User: How can a helical binder hold a surface that is crowded with acidic side chains and offers only small hydrophobic patches? The protein is a phosphoribosyl-ATP pyrophosphohydrolase family member from Gammaproteobacteria, and the starting design is a 92-residue minibinder.

Target: MNTNNPITAIIDWFKKAKPQPSIKNIFTQLGCHFEEISEMLDTIPECEVMASEMNDAAIDLKTLDIDVYGEQMENTISAIDKVELLDSLCDQIVTALGVGYDLGFDMEGALWEVIKSNYSKFDDDGNPIFDENMKISKSNNYFKPNLEKYI

Starting binder: NEAKIREKLEIIEILEEQLRKVEELLEKFQKMLEDLLNNPDDFNEARLEFLREQIRRLEFQIERVQFRIEFVEELIEELRREDDDDDDDDDD

Reply: It has to offset charge and bury nonpolar surface together. The binder lays two helices along a mostly helical site, where the target's V49, I59 and V68 sit among aspartates and glutamates. Every structure and binding outcome here is computed, not measured.

User: Which way does binding move with E7L+V22Y+L58Q?

Reply: Sharply downward, by prediction. On binder helix 1, L7 removes a charge near the target's D67 and Y22 hydrogen-bonds to its D56. But Q58 on helix 2 gives up leucine's packing on the target's V49, as do binder L25 and F29. Uncovering that valine probably outweighs the gains.

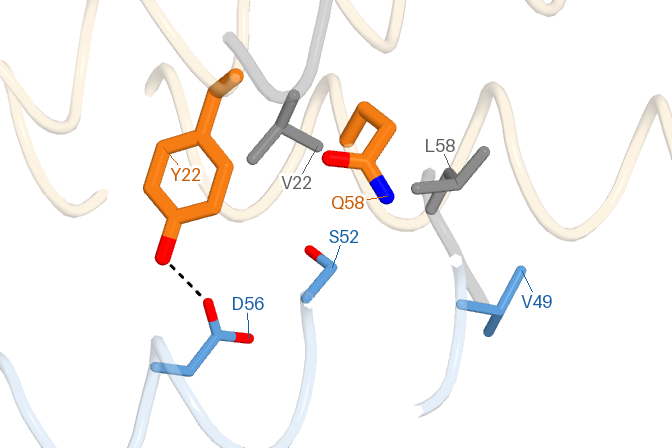
V22Y and L58Q near target V49, S52 and D56, with old side chains gray, new ones orange and target residues blue. Here and below, any dashes link polar atoms that lie close in one sampled model; some don't hold up in repeat predictions, and the text doesn't count them.

User: Does F29P+R64H+F71Y bind more strongly than the starting design?

Reply: No, predicted binding weakens. Proline, a poor helix former, removes the contact between binder position 29 and the target's V49. On helix 2, H64 trades a salt bridge with the target's D60 for a hydrogen bond, while Y71 stays peripheral.

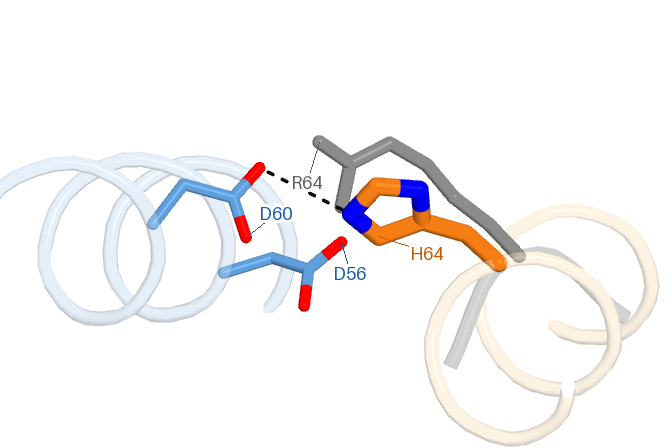
R64H beside target D56 and D60.

User: What is the verdict on K8E+K28F+R57K+R68K?

Reply: Strongly detrimental in the model. Binder K8 pairs with the target's D65 and D67, whereas E8 faces D65 with a like charge. F28 and K57 lose salt bridges to the target's E48 and E53. Binder K68 still pairs with aspartates, so the other edits are likelier causes.

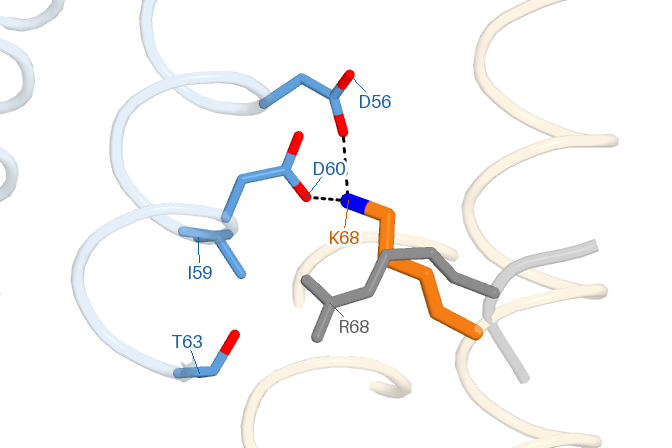
R68K among target D56, I59, D60 and T63.

User: Does R47A+L58Y+V65T+F71L move binding up or down?

Reply: Far down, the prediction says. These helix 2 edits remove the arginine that pairs with the target's E46 and put a bulky tyrosine where leucine fits its V49. No reliable bound arrangement emerges, so contacts cannot identify the cause.

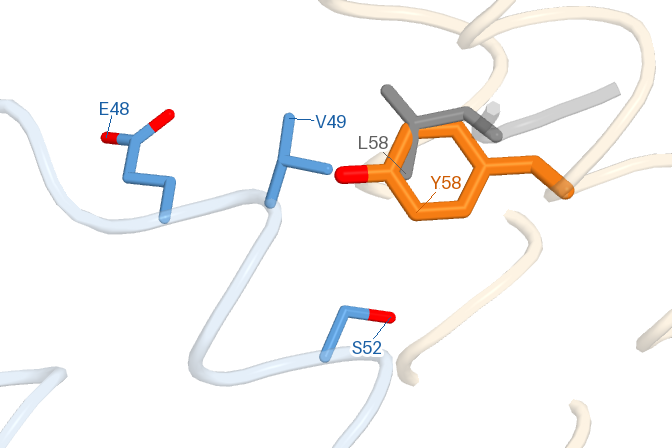
L58Y near target E48, V49 and S52.

User: Would V22H+F29I+R57H+F71Y strengthen binding?

Reply: No, it is expected to be much weaker. Binder F29 and R57 both cover the target's V49 in the starting design, and histidine, mostly uncharged, is a poor substitute in the salt bridge to its E53. This variant's placement is also too uncertain to interpret.

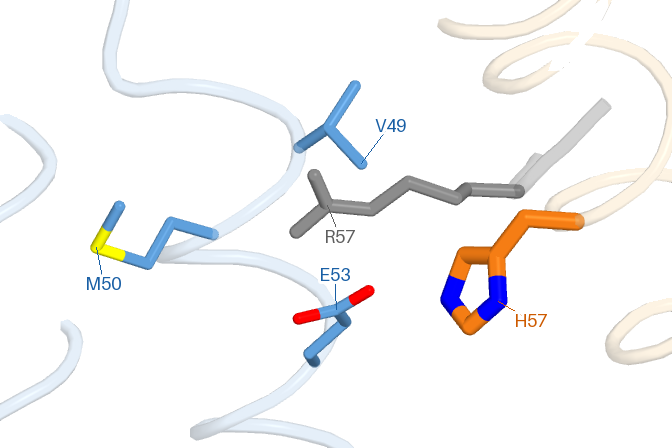
R57H near target V49, M50 and E53.

User: How does K8A+R47A+R57M fare?

Reply: It is predicted to be very harmful. The alanines lose salt bridges to the target's D65, D67 and E46. Binder M57 still rests on the target's V49 but cannot pair with its E53. Packing alone apparently does not make up for so much lost charge.

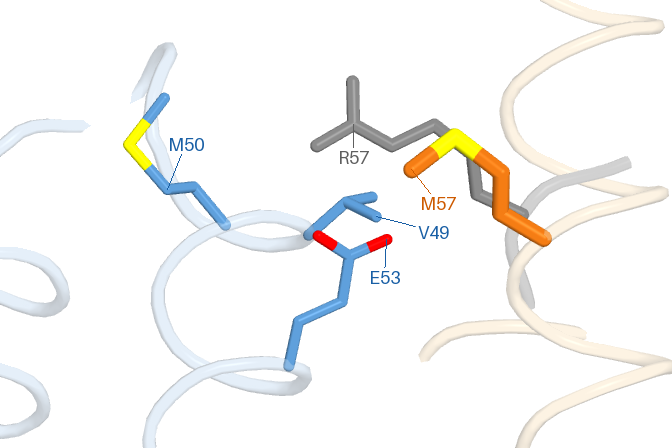
R57M beside target V49, M50 and E53.

User: In which direction does L15R+E53D+V65Q shift binding?

Reply: Upward in the prediction, making this the best design so far, with all three edits carried forward. On binder helix 1, L15 only grazes the target's I59. Arginine lays its long stem on I59 while its tip pairs with the target's D60 and hydrogen-bonds to T63, which binder R68 releases. On helix 2, Q65 adds a hydrogen bond to the target's D56, and D53 makes no lasting contact. Positions 15 and 65 plausibly share the credit.

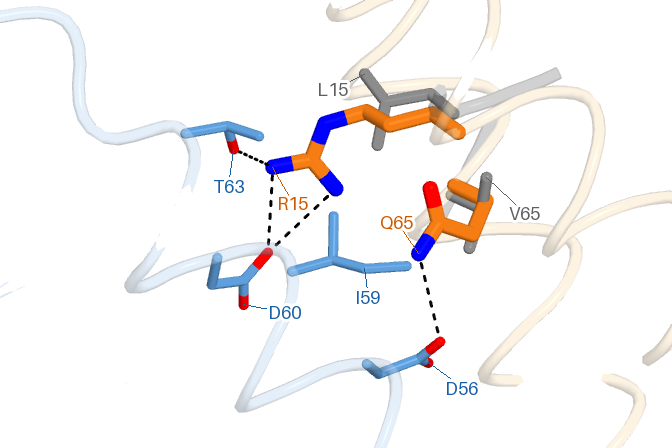
L15R and V65Q with target D56, I59, D60 and T63.

User: Does R15K+Q18R+K28R+L58S improve on that?

Reply: No, modelled binding is far weaker. Binder K15 keeps the salt bridge to the target's D60 but loses I59 and T63, and small, polar S58 hardly reaches its V49. Binder R28 preserves the pairing with the target's E48. R18 gains one with its D56, but binder R64 and Q65 lose their hold on that aspartate.

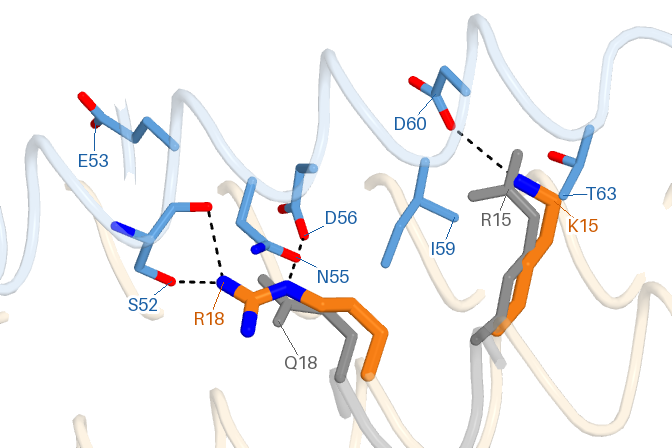
Q18R and R15K along the target from S52 to T63.

User: Your verdict on K8N+R64H+Q65F?

Reply: Heavily detrimental, as computed. Binder N8 loses the target's D65 and D67. At the target's D56, H64 gives up a salt bridge and F65 replaces a hydrogen bond with an aromatic ring, a poor partner for a carboxylate. Binder R15 and R68 pair with D56 instead, evidently without compensating.

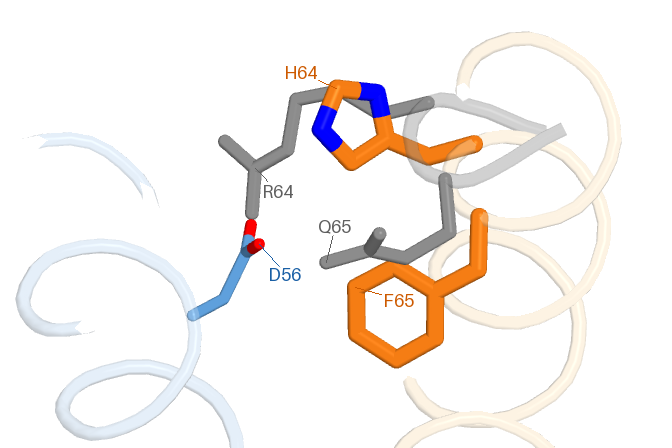
R64H and Q65F around target D56.

User: Where does K4H+R57M+L58M take binding?

Reply: Downward, according to the model. Binder H4, early in helix 1, gains a hydrogen bond to the target's D67, and M58 keeps the contact with its V49. M57, however, loses both V49 and the salt bridge to the target's E53, which seems the likeliest cost.

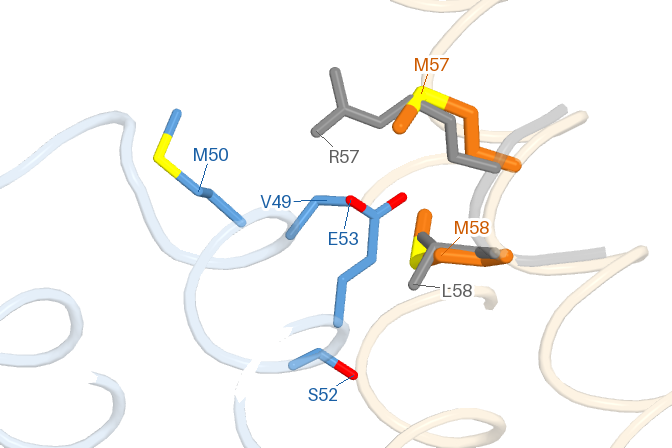
R57M and L58M near target V49, S52 and E53.

User: Is binding stronger with R15K+K28L+Q65R+L75M?

Reply: No, it is predicted to weaken greatly. Binder R65 pairs with the target's D56 and bonds to N55 and the S52 backbone, but binder Q18 loses much of its grip there. K15 leaves the target's I59, L28 loses its E48, and M75 stays on its V68. The new charge may not repay those losses.

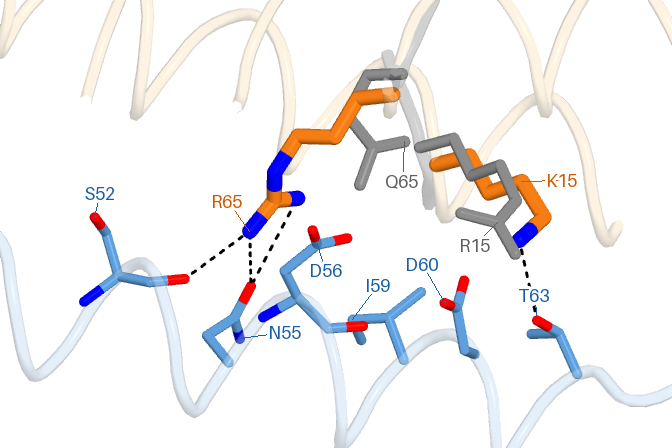
R15K and Q65R near target S52, N55, D56, D60 and T63.

User: How should I judge R15K+R57M+R64H+R68K?

Reply: As a large predicted setback. Binder K15 and K68 still pair with the target's D60, but K15 lacks arginine's contacts with I59 and T63. M57 and H64 drop salt bridges to the target's E53 and D56. The losses may add up across both helices.

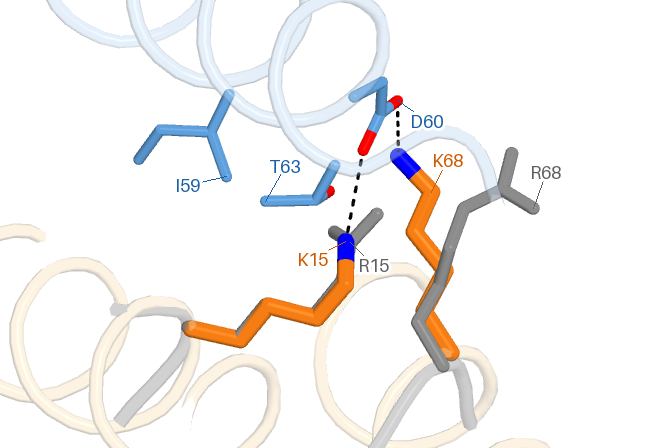
R15K and R68K beside target I59, D60 and T63.

User: Does binding rise or fall with E17D+D42G+F60N?

Reply: Predicted binding stays about level, and the edits are not kept. These binder positions, in helix 1, the connecting loop and helix 2, have no lasting target contact before or after. Binder R64 loses its salt bridge to the target's D56, suggesting that this pairing is dispensable.

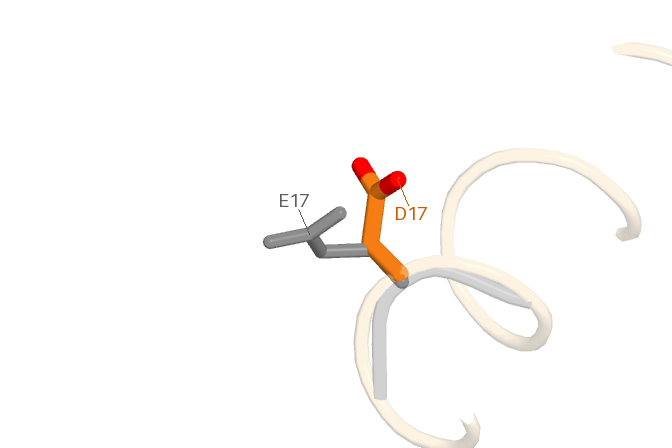
E17D, with no target residue close enough to draw.

User: Does K8R+Q54M+F67I+R68K bind more strongly than the best design so far?

Reply: Yes, stronger binding is predicted, and all four edits are carried forward. Binder R8 holds the target's D65 but not D67. On helix 2, M54 offers the target's V49 a more hydrophobic partner than glutamine, I67 makes no steady contact, and K68 only brushes the target's D60. Better burial of V49 is possible, but the contacts do not clearly explain the gain.

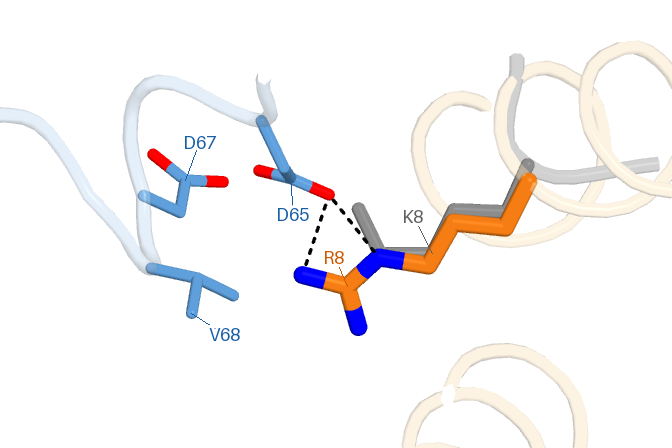
K8R near target D65, D67 and V68.

User: And the verdict on K28Q+Q61N+Q65M?

Reply: Severely detrimental in the prediction. Binder Q61, on helix 2, hydrogen-bonds to the target's S52 and D56 and rests against E53. Asparagine, one carbon shorter, seems unable to reach properly. Q28 loses the target's E48, and M65 cannot keep the hydrogen bond to its D56. New salt bridges to D56 do not rescue the variant.

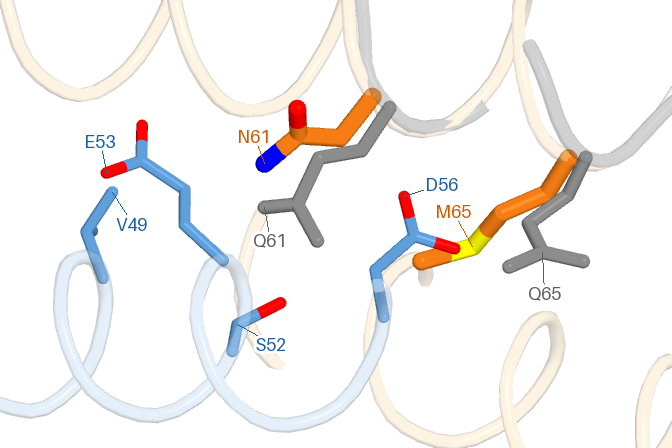
Q61N and Q65M near target V49, S52, E53 and D56.

User: What direction does R15H+L25M+M54L+R64F give?

Reply: Downward, as modelled. Binder M25 and L54 preserve packing on the target's V49. But H15 only skims the target's I59, D60 and T63, and F64 loses a salt bridge to D60. Although binder K68 picks up that aspartate, the missing arginines are the probable cause.

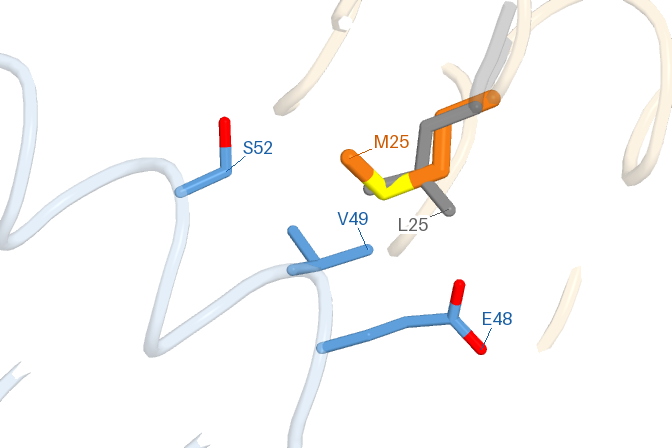
L25M beside target E48, V49 and S52.

User: Does I11V+Q18A+E24A give tighter binding?

Reply: No, predicted binding roughly matches the best design so far, which stays unchanged. On binder helix 1, V11 still packs on the target's T63, and position 24 has no steady contact. A18 gives up hydrogen bonds to the target's S52, N55 and D56. Those bonds may be worth little more than the bonds to water they replace.

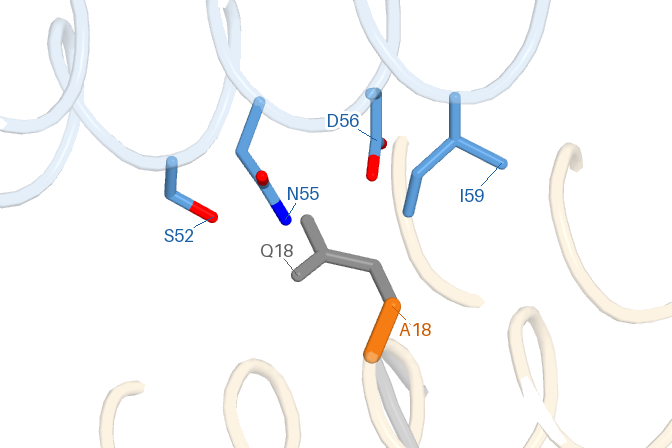
Q18A near target S52, N55, D56 and I59.

User: What is the call on R15E+F29K+F50W?

Reply: A steep predicted loss. Binder E15 puts negative charge beside the target's D56 and D60, where arginine is complementary. K29 gains a salt bridge to the target's E48 but gives up packing on V49, while W50 on helix 2 barely meets the target's E46. Repulsion and lost packing probably both contribute.

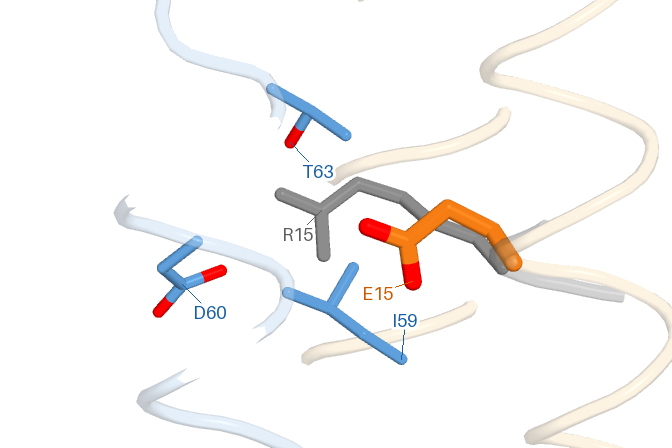
R15E beside target I59, D60 and T63.

User: Which design comes out best overall?

Reply: The one combining L15R+E53D+V65Q with K8R+Q54M+F67I+R68K. It is predicted to bind better than the start, with a confidently modelled interface.

Final binder: NEAKIRERLEIIEIREEQLRKVEELLEKFQKMLEDLLNNPDDFNEARLEFLRDMIRRLEFQIERQQIKIEFVEELIEELRREDDDDDDDDDD

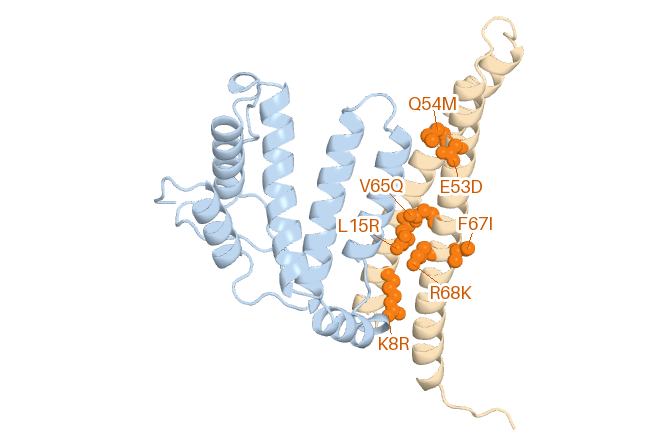
The final complex, with the target pale blue, the binder pale orange and side chains that differ from the start as orange spheres.

User: What does this target want from a binder?

Reply: The predictions favor hydrophobic cover flanked by long, positive side chains, though edits always come in groups, so individual roles are inferred. Around the target's V49, they favor binder L25, F29, M54 and L58, with R57 both packing there and pairing with the target's E53. Binder position 15 suits arginine, which engages the target's I59, D60 and T63 together. Positive charge is also favored at binder positions 8, 28 and 64, facing the target's D65, E48, and D56 or D60. Glutamines at binder 61 and 65 supply hydrogen bonds around the target's D56, while binder F71 and L75 cover its V68. Binder Q18 and the arginine at 68 appear replaceable.

The predictions argue against acidic residues at binder 8 or 15, polar residues at 58, proline at 29 and a shorter side chain at 61. They also disfavor adding a salt bridge at the expense of packing on the target's V49 or I59.